# Editing an antibody Fv against S-adenosylmethionine decarboxylase

Target, bacterial S-adenosylmethionine decarboxylase proenzyme: MPRRRRLRGRVAATRPPSAPKRRHLGRHLLLDLYSCDRGVLSDVSAVEHVLVAAAKATGARVVDVVFHAFSPHGVSGVVVIAESHLSIHTWPEFRFASVDIFTCGTTVDPWKARAVLRRGFKAKRVEAQEIGRGAGPY

Starting Fv, with each chain numbered sequentially: VH: QVQLVQSGAEVKKPGASVKVSCKASGYTSTSLIINWVRQAPGQGLEWMGEIYFGIGLEYYDEKFQGRVTMTRDTSISTAYMELSRLRSDDTAVYYCARDTTLYKLKDAYWGQGTTVTVSS VL: DIQMTQSPSFLSASVGDRVTITCRASQSVFLFLAWYQQKPEKAPKRLIYKASKLQSGVPSRFSGSGSGTEFTLTISSLQPEDFATYYCQQYAIVPKTFGQGTKLEIK

Co-folded model of the target and the binder:
């Protein structure tokens, strides 16, 4: 995909510049966890422990955490890391959790969180995709 | 009342293995992190690893990777640390320590320590 | 790994003195730093967590401050029972490394 080209005089623009390799500002890993343990998904402390463990598995430094249990059920939470964040929302009634992991730079590998999340939530199926975020030009 | 009670002192030869137990009593939450820390005679504290007690998920210091195994048995509220291929410089007091979450730590509980002596 | 460096390694002081122990991290640990006290033949006891939060049951003469890479433990009026070794520990990232310790001796 070509990004916005700089156009200069006829000599400078006689051949379209090749599209520069797209650089994204961040990597966003989206994970859907199916057939999880309802007890774990309902327990705000258990959800926090699993998500923090997953963050550590990526090699990230944890900056802060915020977790909230909803009535009648479900947990939302965020783990802030030096390179951005992890977040989660659980639906114990569907034995389902939605997790996103946003990372910047190259020192953190968000895919290392997948096995930790699967084990911690006892998910029978995990579907994951990575999306680049913040493709130029700006 | 949370209490951590460790197994008794051990004397081992080089090349053997040791397994230290840590029984957590008075605690009902599954959101318990058990840390293992050792201290060689006259030396400082050395973090070895942790286990998420309710999940059974472990993280080890790379220094011990391949020699240490941390497990737990939730039915008897007990965590274990096994160290294999022992060397004389593994002589230390081994502690288990309880933590809950990074933010909600109300109390920090330590076991009484288990002395492991490795000698020829 | 994050290296934790304590200063001083040894400290001699009199009852009633104000004592300051410092801890430096090789990378930012934000607020995730704890201070421990260890007496001979005893397990460590946590005094401070999250850099400045006093553990329940710990006397108010103990205080912690700092963030990022520089942290201090202060004992505002030293008591005879404060004779011990003090350790800092970062817990922002595994391995949860300790400082080398500061032995506090009462004159």
């Amino acid at each position: 995909m070509p990004r916005r080209r700089r156009l200069r005089g006829r000599v400078a623009a006689t051949r379209p510049p090749s599209a520069p390799k797209r650089r994204h500002l961040g990597r966003h890993l989206l994970l859907d966890l199916y057939s999880c343990d309802r007890g774990v998904l309902s327990d705000v402390s258990a959800v926090e422990h699993v998500l923090v463990a997953a963050a550590k598995a990526t090699g990230a430094r944890v900056v802060d955490v915020v977790f909230h249990a909803f009535s009648p059920h479900g947990v939302s939470g965020v783990v802030v890391i030096a390179e951005s964040h992890l977040s989660i929302h659980t639906w114990p009634e569907f034995r389902f959790a939605s997790v996103d992991i946003f990372t910047c730079g190259t020192t953190v590998d968000p895919w290392k969180a997948r096995a930790v999340l699967r084990r911690g939530f006892k998910a029978k199926r995990v579907e994951a995709q990575e999306i680049g975020r913040g493709a130029g030009p700006y | 009342q949370v209490q951590l009670v460790q197994s008794g002192a051990e004397v081992k030869k080089p090349g053997a293995s040791v397994k230290v137990s840590c029984k957590a009593s008075g605690y009902t939450s599954t959101s318990l992190i058990i840390n293992w820390v050792r201290q060689a005679p006259g030396q400082g504290l050395e973090w070895m690893g942790e286990i998420y007690f309710g999940i059974g998920l472990e993280y080890y210091d790379e220094k011990f990777q391949g020699r240490v195994t941390m497990t737990r048995d939730t039915s008897i509220s007990t965590a274990y640390m096994e160290l294999s291929r022992l060397r004389s410089d593994d002589t230390a007091v081994y502690y288990c320590a309880r933590d809950t979450t990074l933010y909600k730590l109300k109390d920090a509980y330590w076991g009484q320590g288990t002395t492991v002596t490795v000698s020829s | 790994d994050i290296q934790m460096t304590q200063s001083p390694s040894f400290l001699s002081a009199s009852v009633g003195d104000r004592v300051t122990i410092t801890c430096r991290a090789s990378q930012s640990v934000f607020l995730f730093l704890a201070w421990y006290q260890q007496k001979p033949e005893k397990a460590p006891k946590r005094l401070i967590y999250k850099a400045s939060k006093l553990q329940s049951g710990v006397p108010s003469r103990f205080s912690g401050s700092g963030s990022g890479t520089e942290f201090t433990l202060t004992i505002s009026s030293l008591q005879p029972e404060d004779f011990a070794t003090y350790y800092c520990q970062q817990y922002a990232i595994v391995p949860k490394t300790f400082g080398q310790g500061t032995k506090l001796e009462i004159k």

All structures and binding outcomes here were computed predictions, not measurements.

## 1. Light K96Y

Following light K96Y, the Fv was predicted to bind far more weakly, so the starting design remained the reference. Light Lys96, in CDR-L3, lay near target Lys56. Tyrosine removed that pairing of like charges, but the variant could not be placed reliably on the target, leaving the loss unexplained.

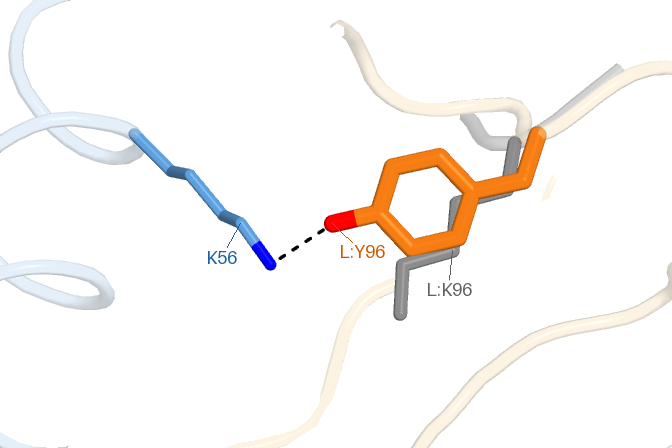
Light K96Y near target Lys56, with the old side chain gray, the new one orange and the target's residues blue. Only one of the repeated predictions is pictured each time, with dashes for its possible hydrogen bonds; a bond that most other predictions lack is treated as absent in the text.

## 2. Light K50I

When introduced into the reference, light K50I greatly impaired predicted binding and was dropped. Light Lys50, in CDR-L2, had only grazed target Asp64. Losing a positive charge beside that carboxylate may have mattered, although the variant's pose was too uncertain to interpret.

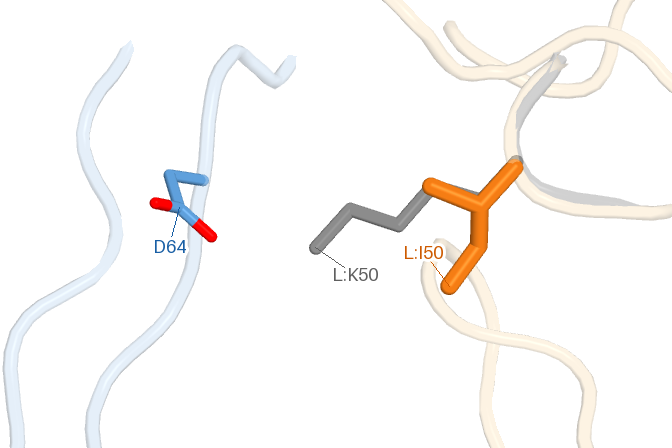
Light K50I near target Asp64, with the variant laid onto the reference pose.

## 3. Light F32M

Light F32M was expected to improve binding greatly, and the variant became the reference. In CDR-L1, light Phe32 had rested against target Val62 and Val63, which methionine touched only lightly. Meanwhile, light Lys50 gained a salt bridge to target Asp64. Replacing a rigid ring with a flexible side chain may have let those charges approach.

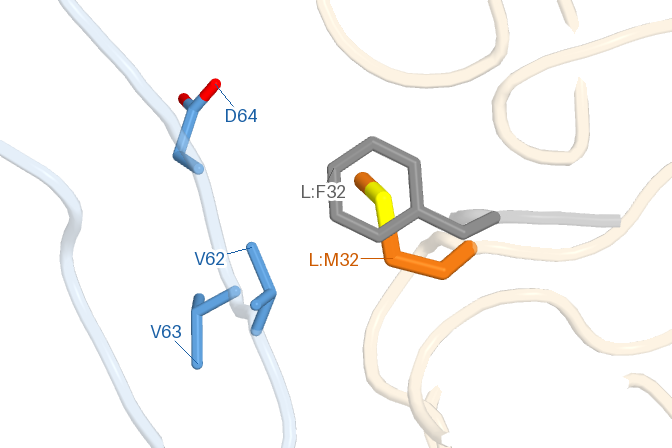
Light F32M with target Val62, Val63 and Asp64.

## 4. Heavy Y59F and light I93G

Following heavy Y59F and light I93G, modelled binding was stronger, and both edits were kept. Heavy Phe59, in CDR-H2, preserved tyrosine's packing against target Lys56 and Ala57 but, lacking the hydroxyl, gave up hydrogen bonds to the backbone of target Ala53 and Ala57. Light Ile93 had leaned on target Ala60 and Arg61, whereas glycine scarcely reached Arg61. Heavy Tyr103 also lost packing against target Val52 and Val65. These losses did not explain the gain, and neither edit was tested alone.

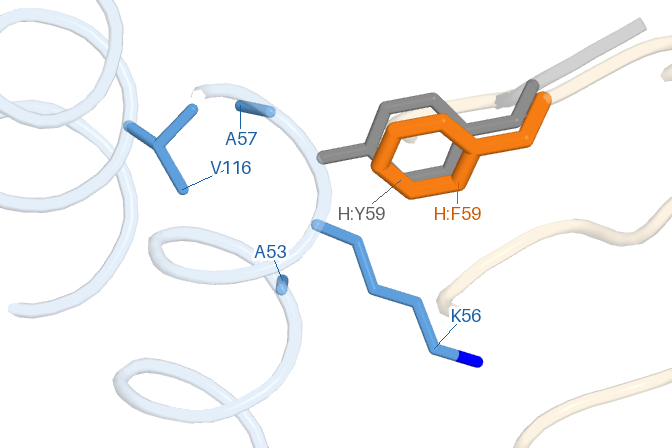
Heavy Y59F with target Ala53, Lys56, Ala57 and Val116.

## 5. Light S28Q

Introducing light S28Q had little effect on predicted binding, and the reference stood. Serine and glutamine at this CDR-L1 position both made a backbone hydrogen bond to target Arg61, which probably made the side chain unimportant.

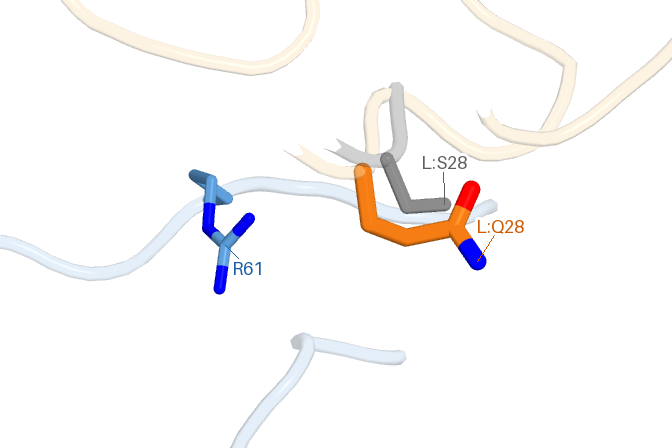
Light S28Q beside target Arg61.

## 6. Heavy L102W and light F30G

Heavy L102W with light F30G was expected to leave binding about as it was, and neither was kept. In CDR-H3, heavy Leu102 had just brushed target Glu48; tryptophan packed against Glu48 and Val65 and made a backbone hydrogen bond to Glu48. Light Phe30 had covered target Arg61, Val63 and Ala82, but glycine retained only faint contact with Val63. A gain in one loop may have offset a loss in the other.

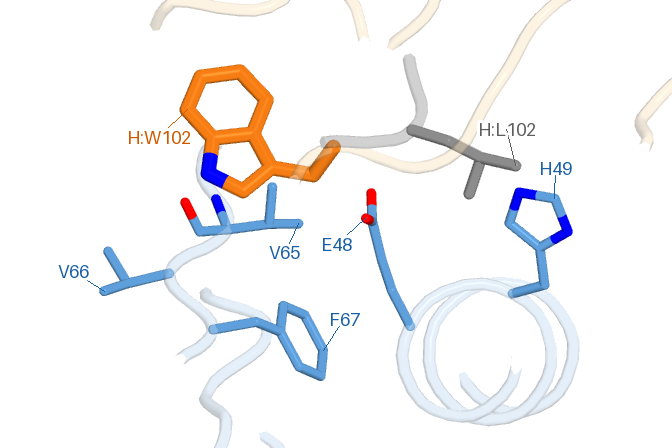
Heavy L102W with target Glu48, His49, Val65 and Phe67.

## 7. Heavy L102W and light K50Q

Following heavy L102W and light K50Q, the Fv was predicted to bind more weakly, and the reference held. This time the tryptophan lay against target Val52 and Val62, while neutral light Gln50 lost the salt bridge to target Asp64. Together with trial 2, this suggested that the lysine's charge mattered, though the tryptophan could have contributed to the loss.

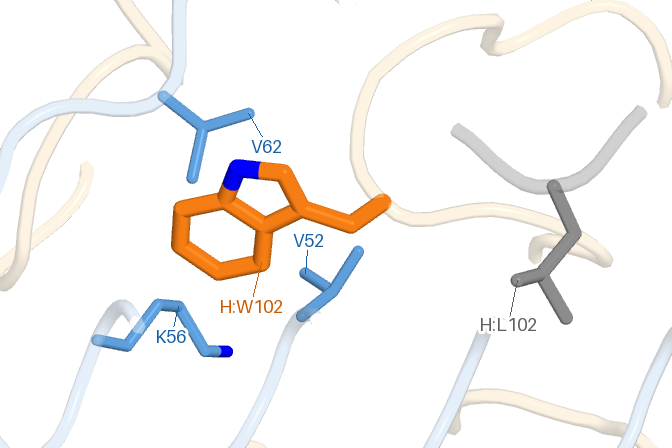
Heavy L102W with target Val52, Lys56 and Val62, the reference laid onto the variant's pose.

## 8. Heavy F59Q

When introduced into the reference, heavy F59Q impaired computed binding and was discarded. Glutamine contacted target Ala53 and hydrogen-bonded to its backbone, but lost the ring's packing against target Lys56 and Ala57. A new salt bridge from heavy Glu58 to target Arg119 did not rescue the variant. The flat surface shared by tyrosine and phenylalanine appeared to suit this helix better than a flexible amide.

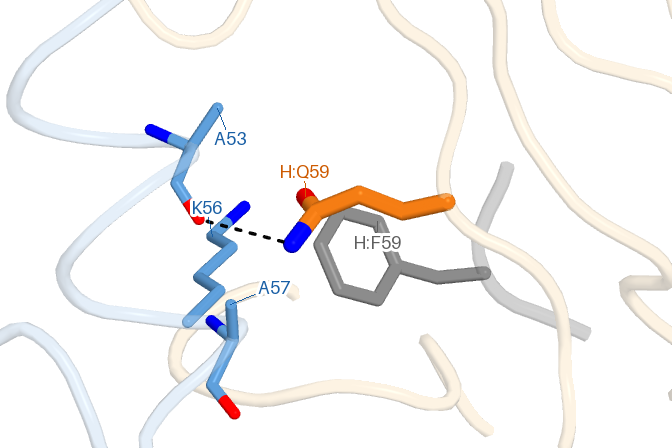
Heavy F59Q with target Ala53, Lys56 and Ala57.

## 9. Heavy T100N and Y103R

Heavy T100N and Y103R were together expected to improve binding, and both entered the reference. Neither threonine nor asparagine at heavy position 100 made lasting contact with the target. Heavy Arg103 kept tyrosine's packing and backbone hydrogen bond with target Glu48, added a salt bridge to it, and reached target Val44, Val65 and Phe67. Arginine's long stem and charged tip plausibly suited an acid beside a hydrophobic patch, but no variant separated the two edits.

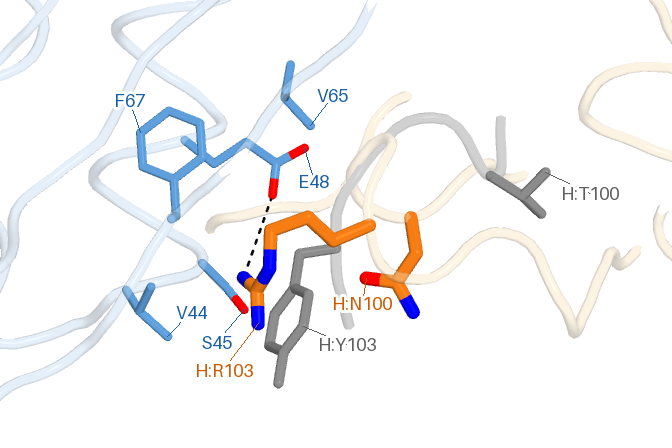
Heavy Y103R and T100N with target Val44, Ser45, Glu48, Val65 and Phe67.

## 10. Heavy G54F and light F30P

Following heavy G54F and light F30P, modelled binding was weaker, and both were dropped. Heavy Gly54 had made a backbone hydrogen bond to target His49, whereas phenylalanine found no stable contact. Light Pro30 still met target Val63 but no longer covered Arg61 or Ala82. Either loss could have been responsible.

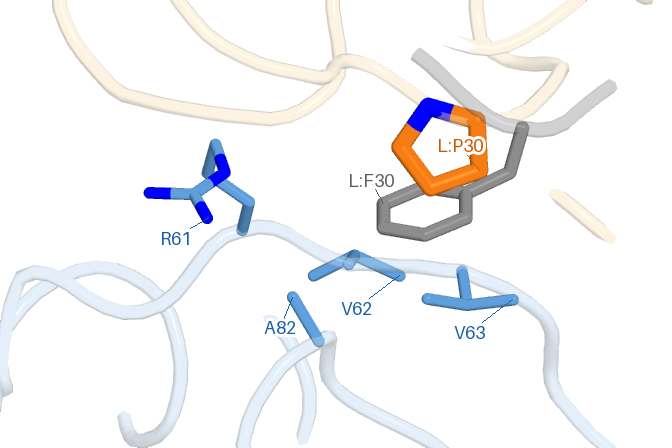
Light F30P with target Arg61, Val62, Val63 and Ala82.

## 11. Heavy E50M and G56L

Introduced together, heavy E50M and G56L severely impaired predicted binding, leaving the reference unchanged. Heavy Glu50 had formed a salt bridge with target Lys56, which methionine hardly touched, and heavy Tyr52 lost its hydrogen bond to the same lysine. Heavy Leu56 preserved glycine's backbone hydrogen bond to target Arg119. The lost charge pair was therefore the likelier cause, although leucine might also have strained CDR-H2.

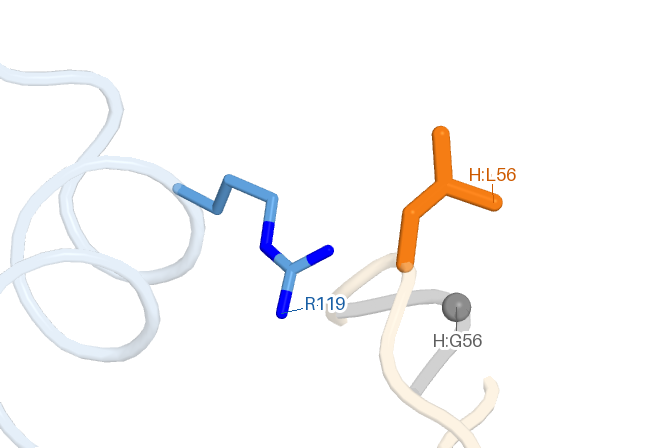
Heavy G56L beside target Arg119.

## 12. Heavy I55Y

Heavy I55Y was expected to weaken binding and was not kept. Heavy Ile55 had nestled among target His49, Val50, Arg119 and Gly120, with a backbone hydrogen bond to Arg119. Tyrosine instead met target Gly39, Val40, Asp43 and Ala46, hydrogen-bonding to the Gly39 backbone, and neighbouring heavy Gly54 and Leu57 lost contacts. The ring was probably too large for the original site.

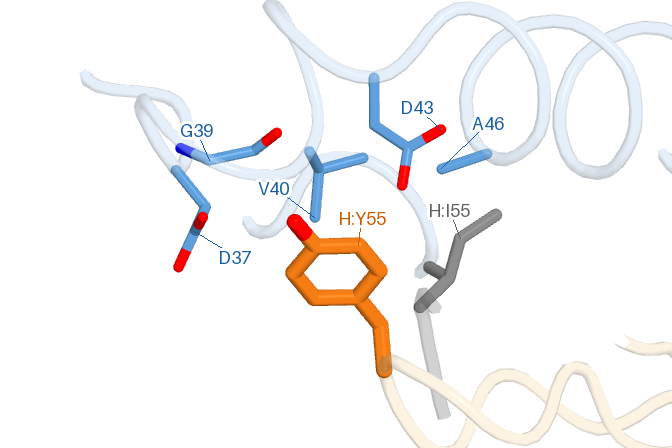
Heavy I55Y with target Gly39, Val40, Asp43 and Ala46, the reference laid onto the variant's pose.

## 13. Heavy T101V

Following heavy T101V, the Fv was predicted to bind more weakly, so threonine stayed. Heavy Thr101 had packed against target Ser45 and Glu48 and hydrogen-bonded to Glu48. Valine retained only the Glu48 packing, and heavy Arg103 slipped off target Val44. Because valine nearly matches threonine in shape, the result pointed to the missing hydroxyl.

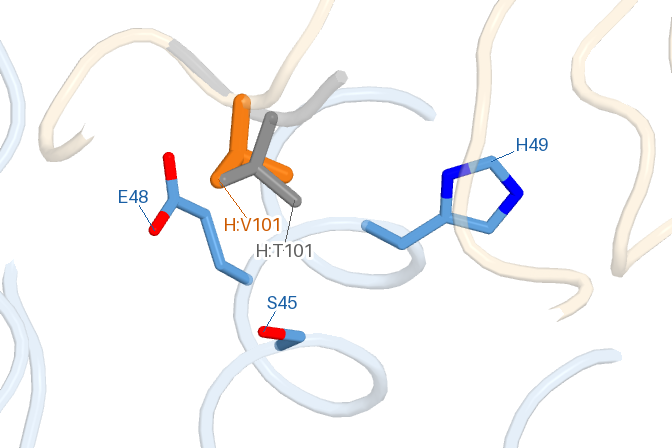
Heavy T101V with target Ser45, Glu48 and His49.

## 14. Heavy L32I

When introduced into the reference, heavy L32I had no clear effect on computed binding and was not adopted. Both isomers at this CDR-H1 position only skimmed target His49, so their different branching probably mattered little.

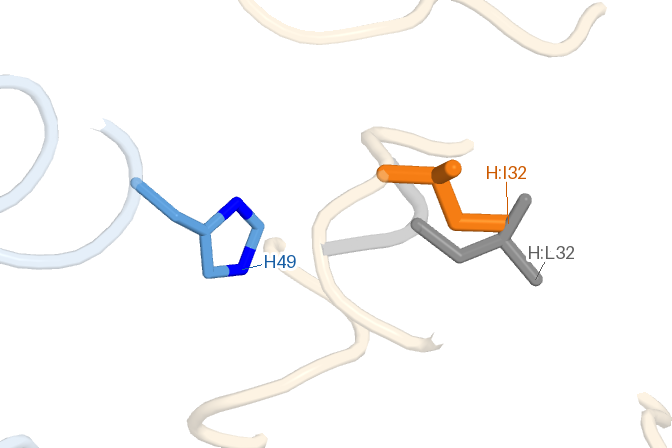
Heavy L32I beside target His49.

## 15. Heavy I33L

Heavy I33L was expected to leave binding much the same, and the reference was retained. Heavy Ile33 had packed against target His49, which leucine merely grazed. Heavy Ser31, Gly54 and Ile55 also lost contacts with that histidine, while heavy Thr101 gained packing against it, suggesting that this area tolerated some rearrangement.

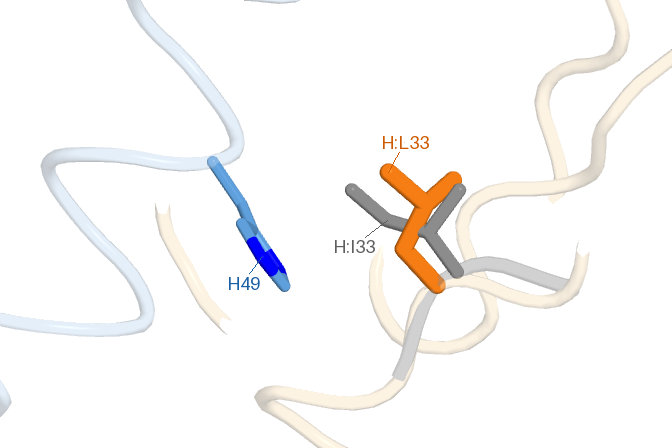
Heavy I33L beside target His49.

## The best design and what the target wanted

The trial 9 design was the best overall, carrying heavy Y59F, T100N and Y103R with light F32M and I93G. It was predicted to bind far more strongly than the start, through a confidently modelled interface.

Final sequence: VH: QVQLVQSGAEVKKPGASVKVSCKASGYTSTSLIINWVRQAPGQGLEWMGEIYFGIGLEFYDEKFQGRVTMTRDTSISTAYMELSRLRSDDTAVYYCARDNTLRKLKDAYWGQGTTVTVSS VL: DIQMTQSPSFLSASVGDRVTITCRASQSVFLMLAWYQQKPEKAPKRLIYKASKLQSGVPSRFSGSGSGTEFTLTISSLQPEDFATYYCQQYAGVPKTFGQGTKLEIK

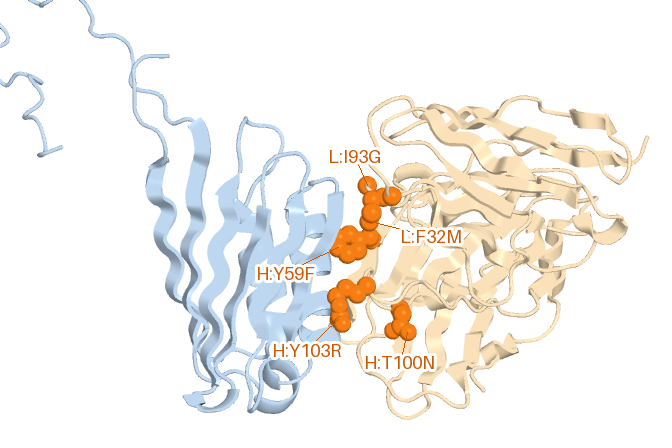
The whole final complex, with the target pale blue, the binder pale orange and the side chains that differ from the start as orange spheres.

The predictions favored complementary partners for the target's charges: heavy Glu50 for target Lys56, light Lys50 for target Asp64, and heavy Arg103 with the hydroxyl of heavy Thr101 for target Glu48. The evidence for heavy Glu50 and Arg103 came only from paired edits.

Around those anchors, they favored nonpolar side chains of fitting size: a compact isoleucine at heavy 55, an aromatic ring at heavy 59, and flexible methionine over phenylalanine at light 32. A ring at light 30 probably helped too.

They disfavored removing the anchoring charges or hydroxyl, a bulky ring at heavy 55, and an amide at heavy 59. They also disfavored tyrosine in place of light Lys96, even though that lysine sat near a like charge on the target.